# Nanobody replacements against a Rhizobium DUF2591 domain-containing protein

Target, a DUF2591 domain-containing protein from Rhizobium: MNIVDVIKDLNSANEGTRVLDEQLAQLLGWARRTKSLSDVSKGEKKAKEPWHSGDSPDPRKVPFYTSNLGHAFQFAEELCPRARLGSSWEDRRGSARINDDRYVQAATPQIALCIAALMTAMRGGLFSQPSS

Starting nanobody, numbered sequentially along the chain: QVQLQESGGGLVQAGGSLRLSCAVSGSISNIFATDWYRQAPGKQRELVASLMIFGYTDYADSVKGRFTITRDNAKNTVYLQMNSLKPEDTAVYYCHAGSLENPSSLFLDSYWGQGTQVTVSS

All structures and changes in binding described here come from prediction, not measurement.

## p.Phe32Gly

Probably, p.Phe32Gly leaves the binder holding the target far less tightly than the starting design, our first reference. In CDR1, Phe32 rests against the target's helical residues Met119, Met122 and Arg123. Glycine has no side chain to cover this surface, and the complex can no longer be modelled reliably.

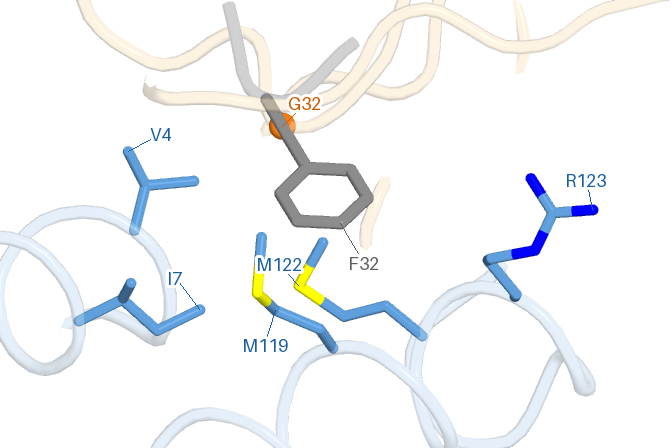
p.Phe32Gly near target Met119, Met122 and Arg123, with the old side chain gray, the new one orange and target residues blue. These views use one predicted model apiece and draw its polar contacts as dashes; the text goes by what most predictions agree on, which may be fewer bonds.

## p.Phe54Leu

Computationally, the binder carrying p.Phe54Leu binds more tightly than the reference. Leucine keeps this CDR2 position against target Ile7, Lys8 and Asn11, so the smaller, nonaromatic side chain may simply fit that helix better. Nearby, the binder's Thr57 gains a backbone hydrogen bond to target Arg102, while its Tyr56 loses contact with that arginine. This design becomes the reference.

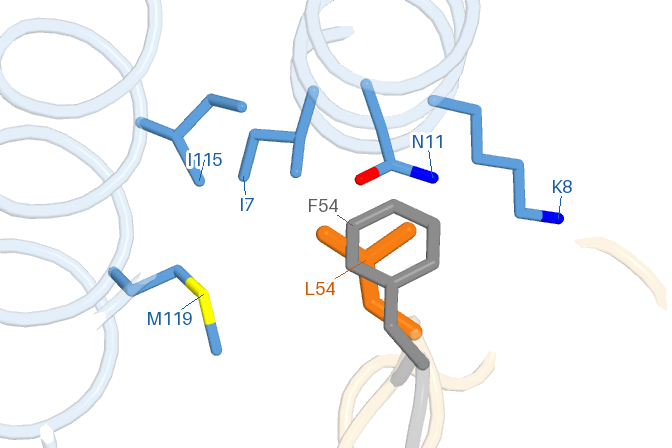
p.Phe54Leu beside target Ile7, Lys8 and Asn11.

## p.Leu106Phe

The p.Leu106Phe variant is predicted to bind less tightly than the reference. In CDR3, Leu106 meets target Ile3, Leu27, Trp30 and Trp51. Phenylalanine keeps Ile3 but trades the others for Ala31, Leu79 and Ala121. The binder shifts, and its Leu100 leaves target Asn2 and meets Met122. The ring may sit awkwardly with these neighbours, and Leu106 stays.

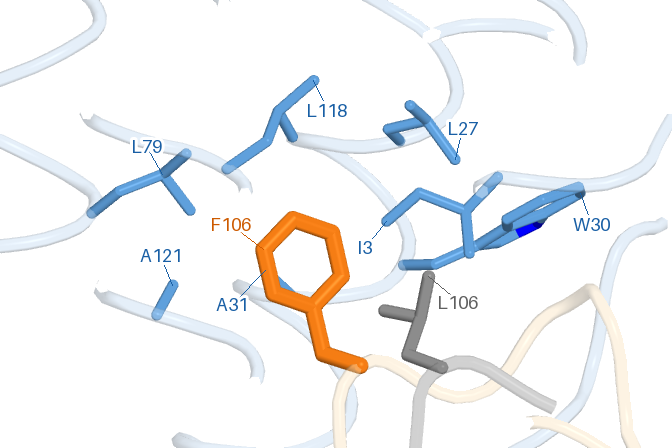
p.Leu106Phe among target Ile3, Leu27, Trp30, Ala31, Leu79 and Ala121.

## p.Ile31Val + p.Leu106Phe

Together, p.Ile31Val + p.Leu106Phe probably weaken binding greatly relative to the reference. No dependable arrangement of the complex emerges. The binder's Ile31 has no lasting target contact, yet adding its replacement makes matters worse than Phe106 alone. It might support the shape of CDR1, though the contacts cannot show this. Neither replacement is kept.

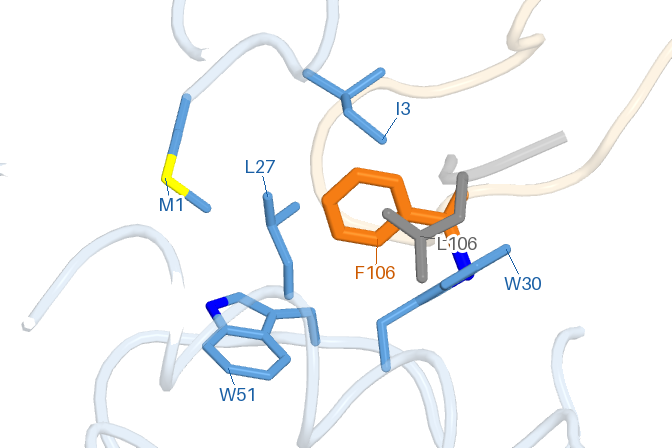
p.Leu106Phe near target Ile3, Leu27, Trp30 and Trp51.

## p.Phe32Pro + p.Asp35Asn

In the computation, p.Phe32Pro + p.Asp35Asn compares very unfavorably with the reference. Proline retains target Met122 but loses Met119, while binder position 35 makes no consistent contact in either form. The binder moves, and its CDR3 loses contacts with target Asn2, Ile3 and Val4. Losing the aromatic ring is a plausible cause, but the paired replacements cannot be separated, and both are dropped.

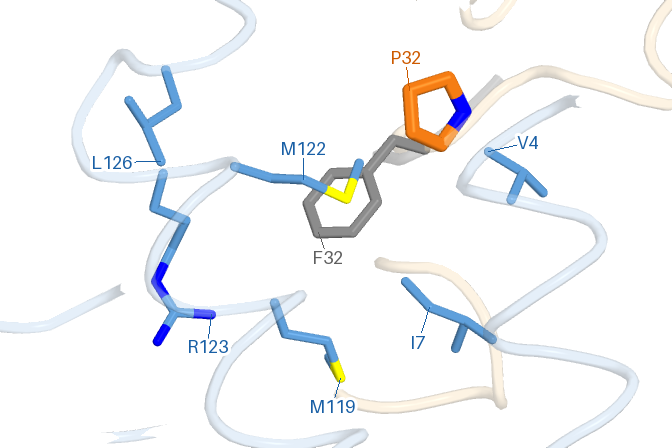
p.Phe32Pro beside target Met119 and Met122.

## p.Phe32Tyr

The p.Phe32Tyr variant is expected to bind far less tightly than the reference. Tyrosine adds only a hydroxyl to the ring that lies against target Met119 and Met122, yet the prediction yields no trustworthy complex. The site may lack room or a hydrogen-bond partner for that group. Aromatic character alone seems insufficient, and Phe32 stays.

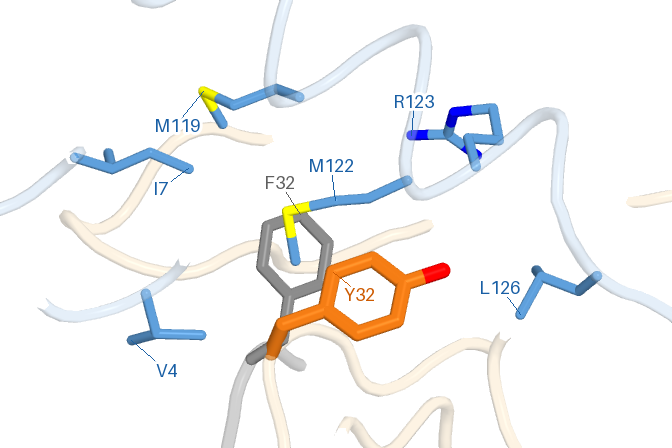
p.Phe32Tyr near target Met119, Met122 and Arg123.

## p.Leu100Gln + p.Leu106Phe

Probably, p.Leu100Gln + p.Leu106Phe leaves the binder gripping more tightly than the reference. In CDR3, Leu100 offers target Asn2 and Val4 only nonpolar contact. Gln100 touches Asn2, Ile3 and Met122 and hydrogen-bonds to the backbone of Ile3 and Val4, at the start of a helix, where backbone groups often lack partners. Phe106 now settles among target Ile3, Leu79, Leu118, Ala121 and Met122.

Since Phe106 alone is unfavorable, glutamine may anchor the loop so that the ring fits this hydrophobic patch. Gln100 is not tested alone, however. The pair becomes part of the reference.

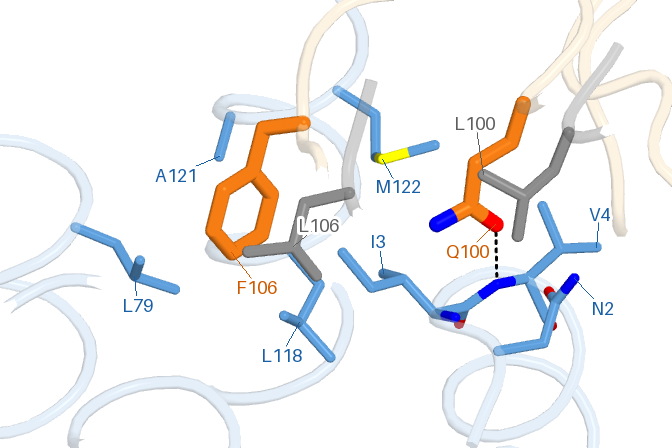
p.Leu100Gln + p.Leu106Phe with target Asn2, Ile3, Val4, Leu79, Leu118, Ala121 and Met122.

## p.Leu108Gln

Computationally, the binder carrying p.Leu108Gln binds comparably to the reference. Glutamine preserves this CDR3 position's contact with target Met122 and adds a hydrogen bond to its backbone. The new bond may only repay the cost of taking a polar group out of water. The reference is unchanged.

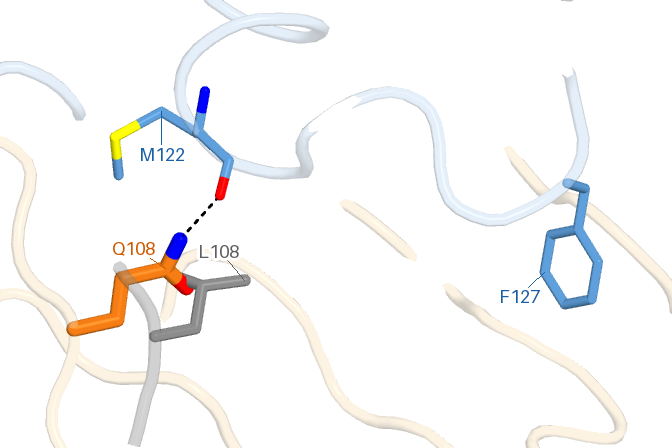
p.Leu108Gln beside target Met122 and Phe127.

## p.Leu108Ile

The p.Leu108Ile variant is predicted to bind about as tightly as the reference. Isoleucine exchanges target Met122 for Phe127, touching it and forming a hydrogen bond between the backbones. Elsewhere, CDR3 gains contacts with target Met1 but gives up some with Ile3, Val4 and Trp30. These trades appear to cancel, and Leu108 remains.

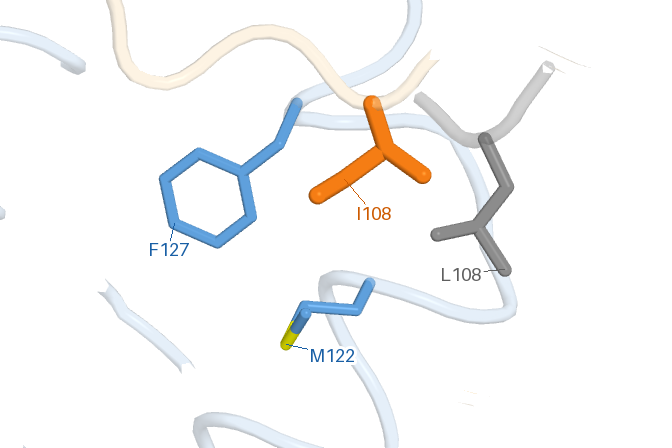
p.Leu108Ile beside target Met122 and Phe127.

## p.Leu54Gln + p.Tyr56Ile

With p.Leu54Gln + p.Tyr56Ile, binding is probably much weaker than in the reference. The binder's Leu54 lies along target Ile7, Lys8 and Asn11, while its Tyr56 covers Val104 and Met119 and hydrogen-bonds to the backbone of Gln105 in a strand. The variant cannot be placed with confidence. Glutamine makes a nonpolar contact polar, and isoleucine lacks tyrosine's reach and hydroxyl. Either could be responsible, and neither is kept.

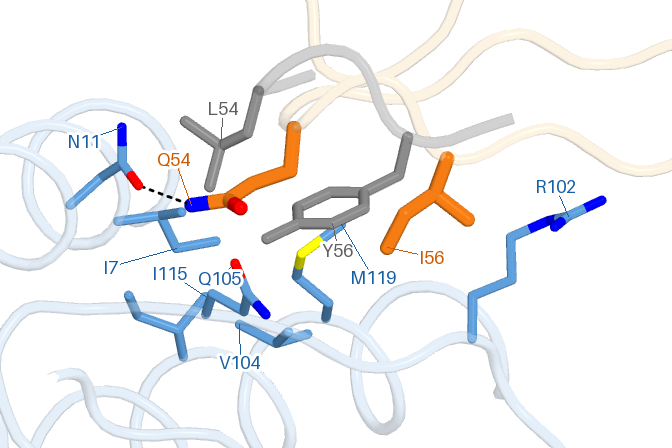
p.Leu54Gln + p.Tyr56Ile near target Ile7, Asn11, Val104, Gln105 and Met119.

## p.Met52Glu + p.Ile53Val

By computation, p.Met52Glu + p.Ile53Val binds favorably compared with the reference. In CDR2, Glu52 keeps methionine's contacts with target Met119 and Arg123 and adds salt bridges to Arg102 and Arg123. Val53 touches target Lys8, where isoleucine meets Val4 and Ile7. The binder's Ser104 gains a backbone hydrogen bond with target Met1, although Gln100 loses its bond to Val4.

Placing a negative charge between arginines is an attractive explanation, but no design separates the replacements. Both enter the reference.

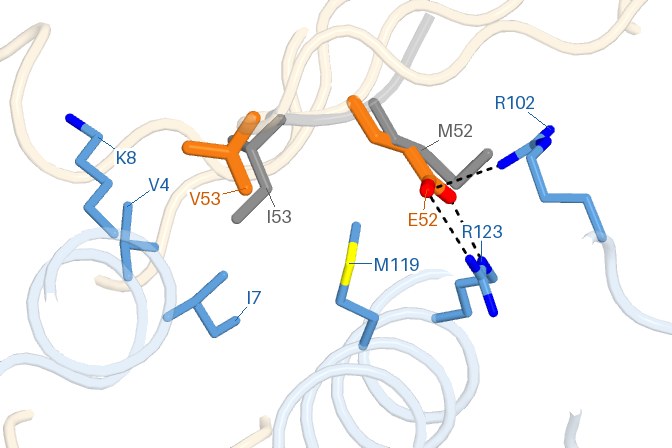
p.Met52Glu + p.Ile53Val with target Val4, Ile7, Lys8, Arg102, Met119 and Arg123.

## p.Gln100Leu + p.Asp109Ala

The p.Gln100Leu + p.Asp109Ala variant is expected to bind less tightly than the reference. Leucine touches target Ile3 and Val4 but cannot make glutamine's hydrogen bond to the Ile3 backbone, and the link from binder Ser104 to target Met1 disappears. Alanine loses only a faint contact between CDR3 and target Gln129. Position 100 is therefore the likelier cause, though unproven. Both replacements are set aside.

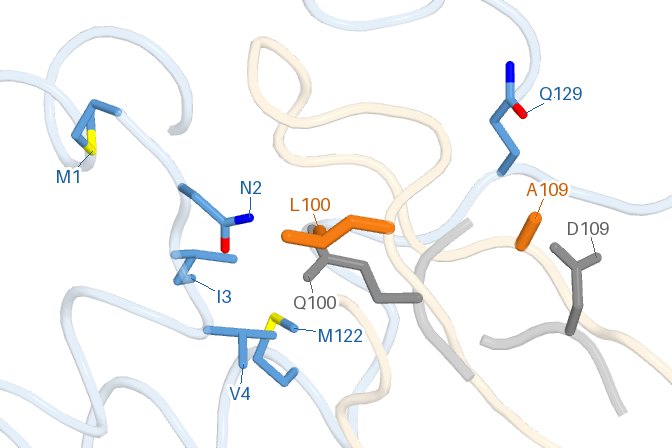
p.Gln100Leu + p.Asp109Ala near target Met1, Asn2, Ile3, Val4 and Gln129.

## p.Ser105Thr

Probably, p.Ser105Thr leaves the binder attached less tightly than the reference. Serine and threonine both merely graze target Ile3, so direct contact explains little. The binder's Gln100 regains its bond to target Val4, but Ser104 loses its bond to Met1. Threonine's branching may disturb the shape of CDR3, and Ser105 stays.

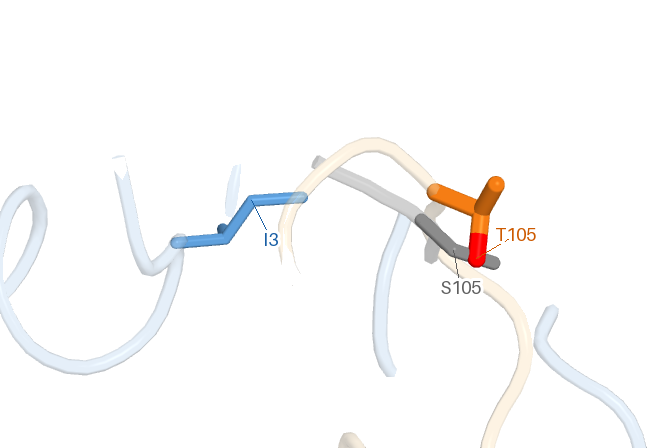
p.Ser105Thr beside target Ile3.

## p.Phe106Tyr + p.Asp109Thr

Computationally, the binder carrying p.Phe106Tyr + p.Asp109Thr binds far more weakly than the reference. Tyr106 keeps target Ile3 but abandons Leu79, Leu118, Ala121 and Met122 for Leu27 and Trp30. Thr109 makes no lasting contact, and the bond from binder Ser104 to target Met1 is again lost. The hydroxyl may be unwelcome in the hydrophobic patch, although threonine could also contribute. The reference stands.

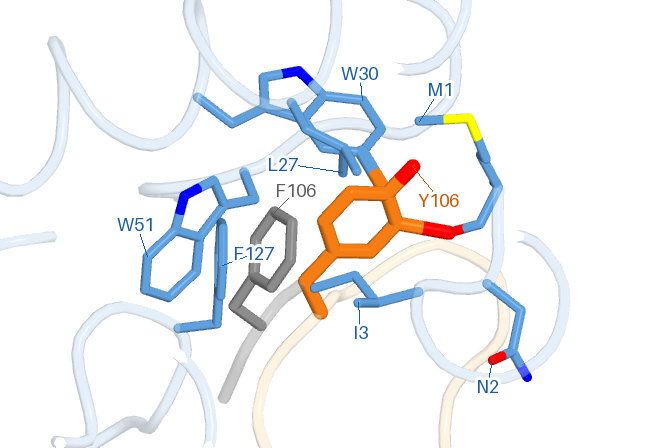
p.Phe106Tyr near target Ile3, Leu27 and Trp30, with the old binder superimposed on the new pose.

## p.Phe32Glu

The p.Phe32Glu variant is predicted to bind much less tightly than the reference. Glutamate could in principle pair with target Arg123, but it also brings charge against Met119 and Met122 in place of a ring, and no credible complex results. As with glycine, proline and tyrosine, the inference is that this site needs phenylalanine's size and nonpolar surface. Phe32 is retained.

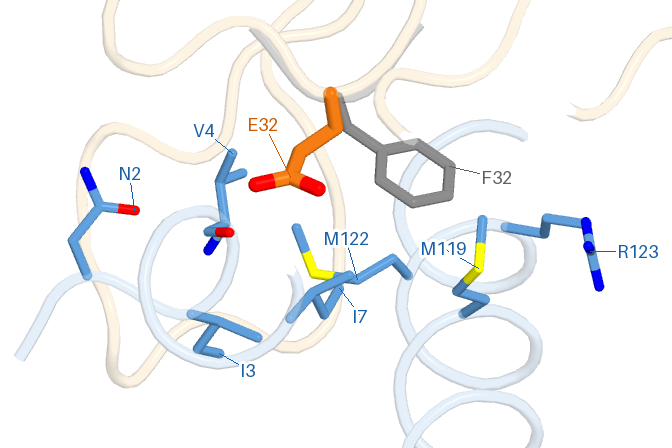
p.Phe32Glu near target Met119, Met122 and Arg123, with the variant superimposed on the earlier design's pose.

## p.Asp109Asn

Probably, p.Asp109Asn leaves the binder holding on just as tightly as the reference. Aspartate only brushes target Gln129, and asparagine makes no persistent contact. The charge thus seems dispensable, which fits the suspicion that positions 100 and 106 explain the losses in the earlier pairs. The reference is unchanged.

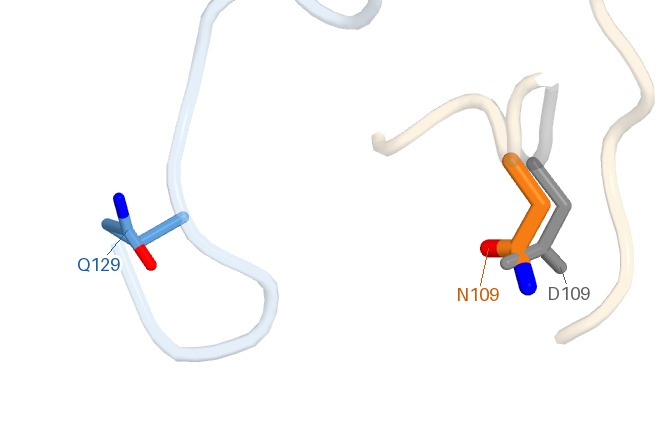
p.Asp109Asn near target Gln129.

## The final design

The best design carries p.Met52Glu + p.Ile53Val + p.Phe54Leu + p.Leu100Gln + p.Leu106Phe. It is predicted to bind far more tightly than the starting nanobody, through a confidently modelled interface.

Final sequence: QVQLQESGGGLVQAGGSLRLSCAVSGSISNIFATDWYRQAPGKQRELVASLEVLGYTDYADSVKGRFTITRDNAKNTVYLQMNSLKPEDTAVYYCHAGSQENPSSFFLDSYWGQGTQVTVSS

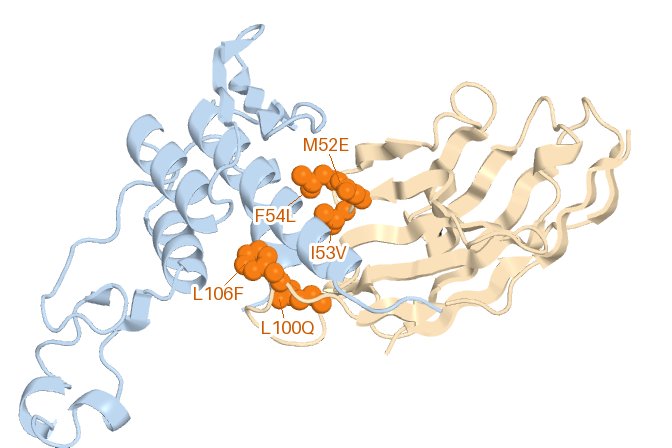
The final complex, with the target pale blue, the binder pale orange and side chains that differ from the start shown as orange spheres.

## What this target wants from a binder

The predictions favor nonpolar cover for the target's helices, with polar partners at their edges. In CDR1, they favor Phe32 against target Met119, Met122 and Arg123. In CDR2, they favor leucine at 54 along target Ile7, Lys8 and Asn11, and Tyr56 reaching the Gln105 backbone. An acidic residue at 52, adopted together with Val53, complements target Arg102 and Arg123.

In CDR3, the favored combination is Gln100, bonding to the target's Ile3 backbone, with Phe106 among Leu79, Leu118, Ala121 and Met122. Binder position 108 tolerates glutamine or isoleucine, and 109 tolerates asparagine, without predicted gain.

The predictions argue against replacing Phe32 or introducing Phe106 without Gln100, and, less directly, against tyrosine at 106 or changing Leu54 and Tyr56 together. They also counsel care with binder Ile31 and Ser105, where even conservative replacements appear costly despite little direct contact with the target.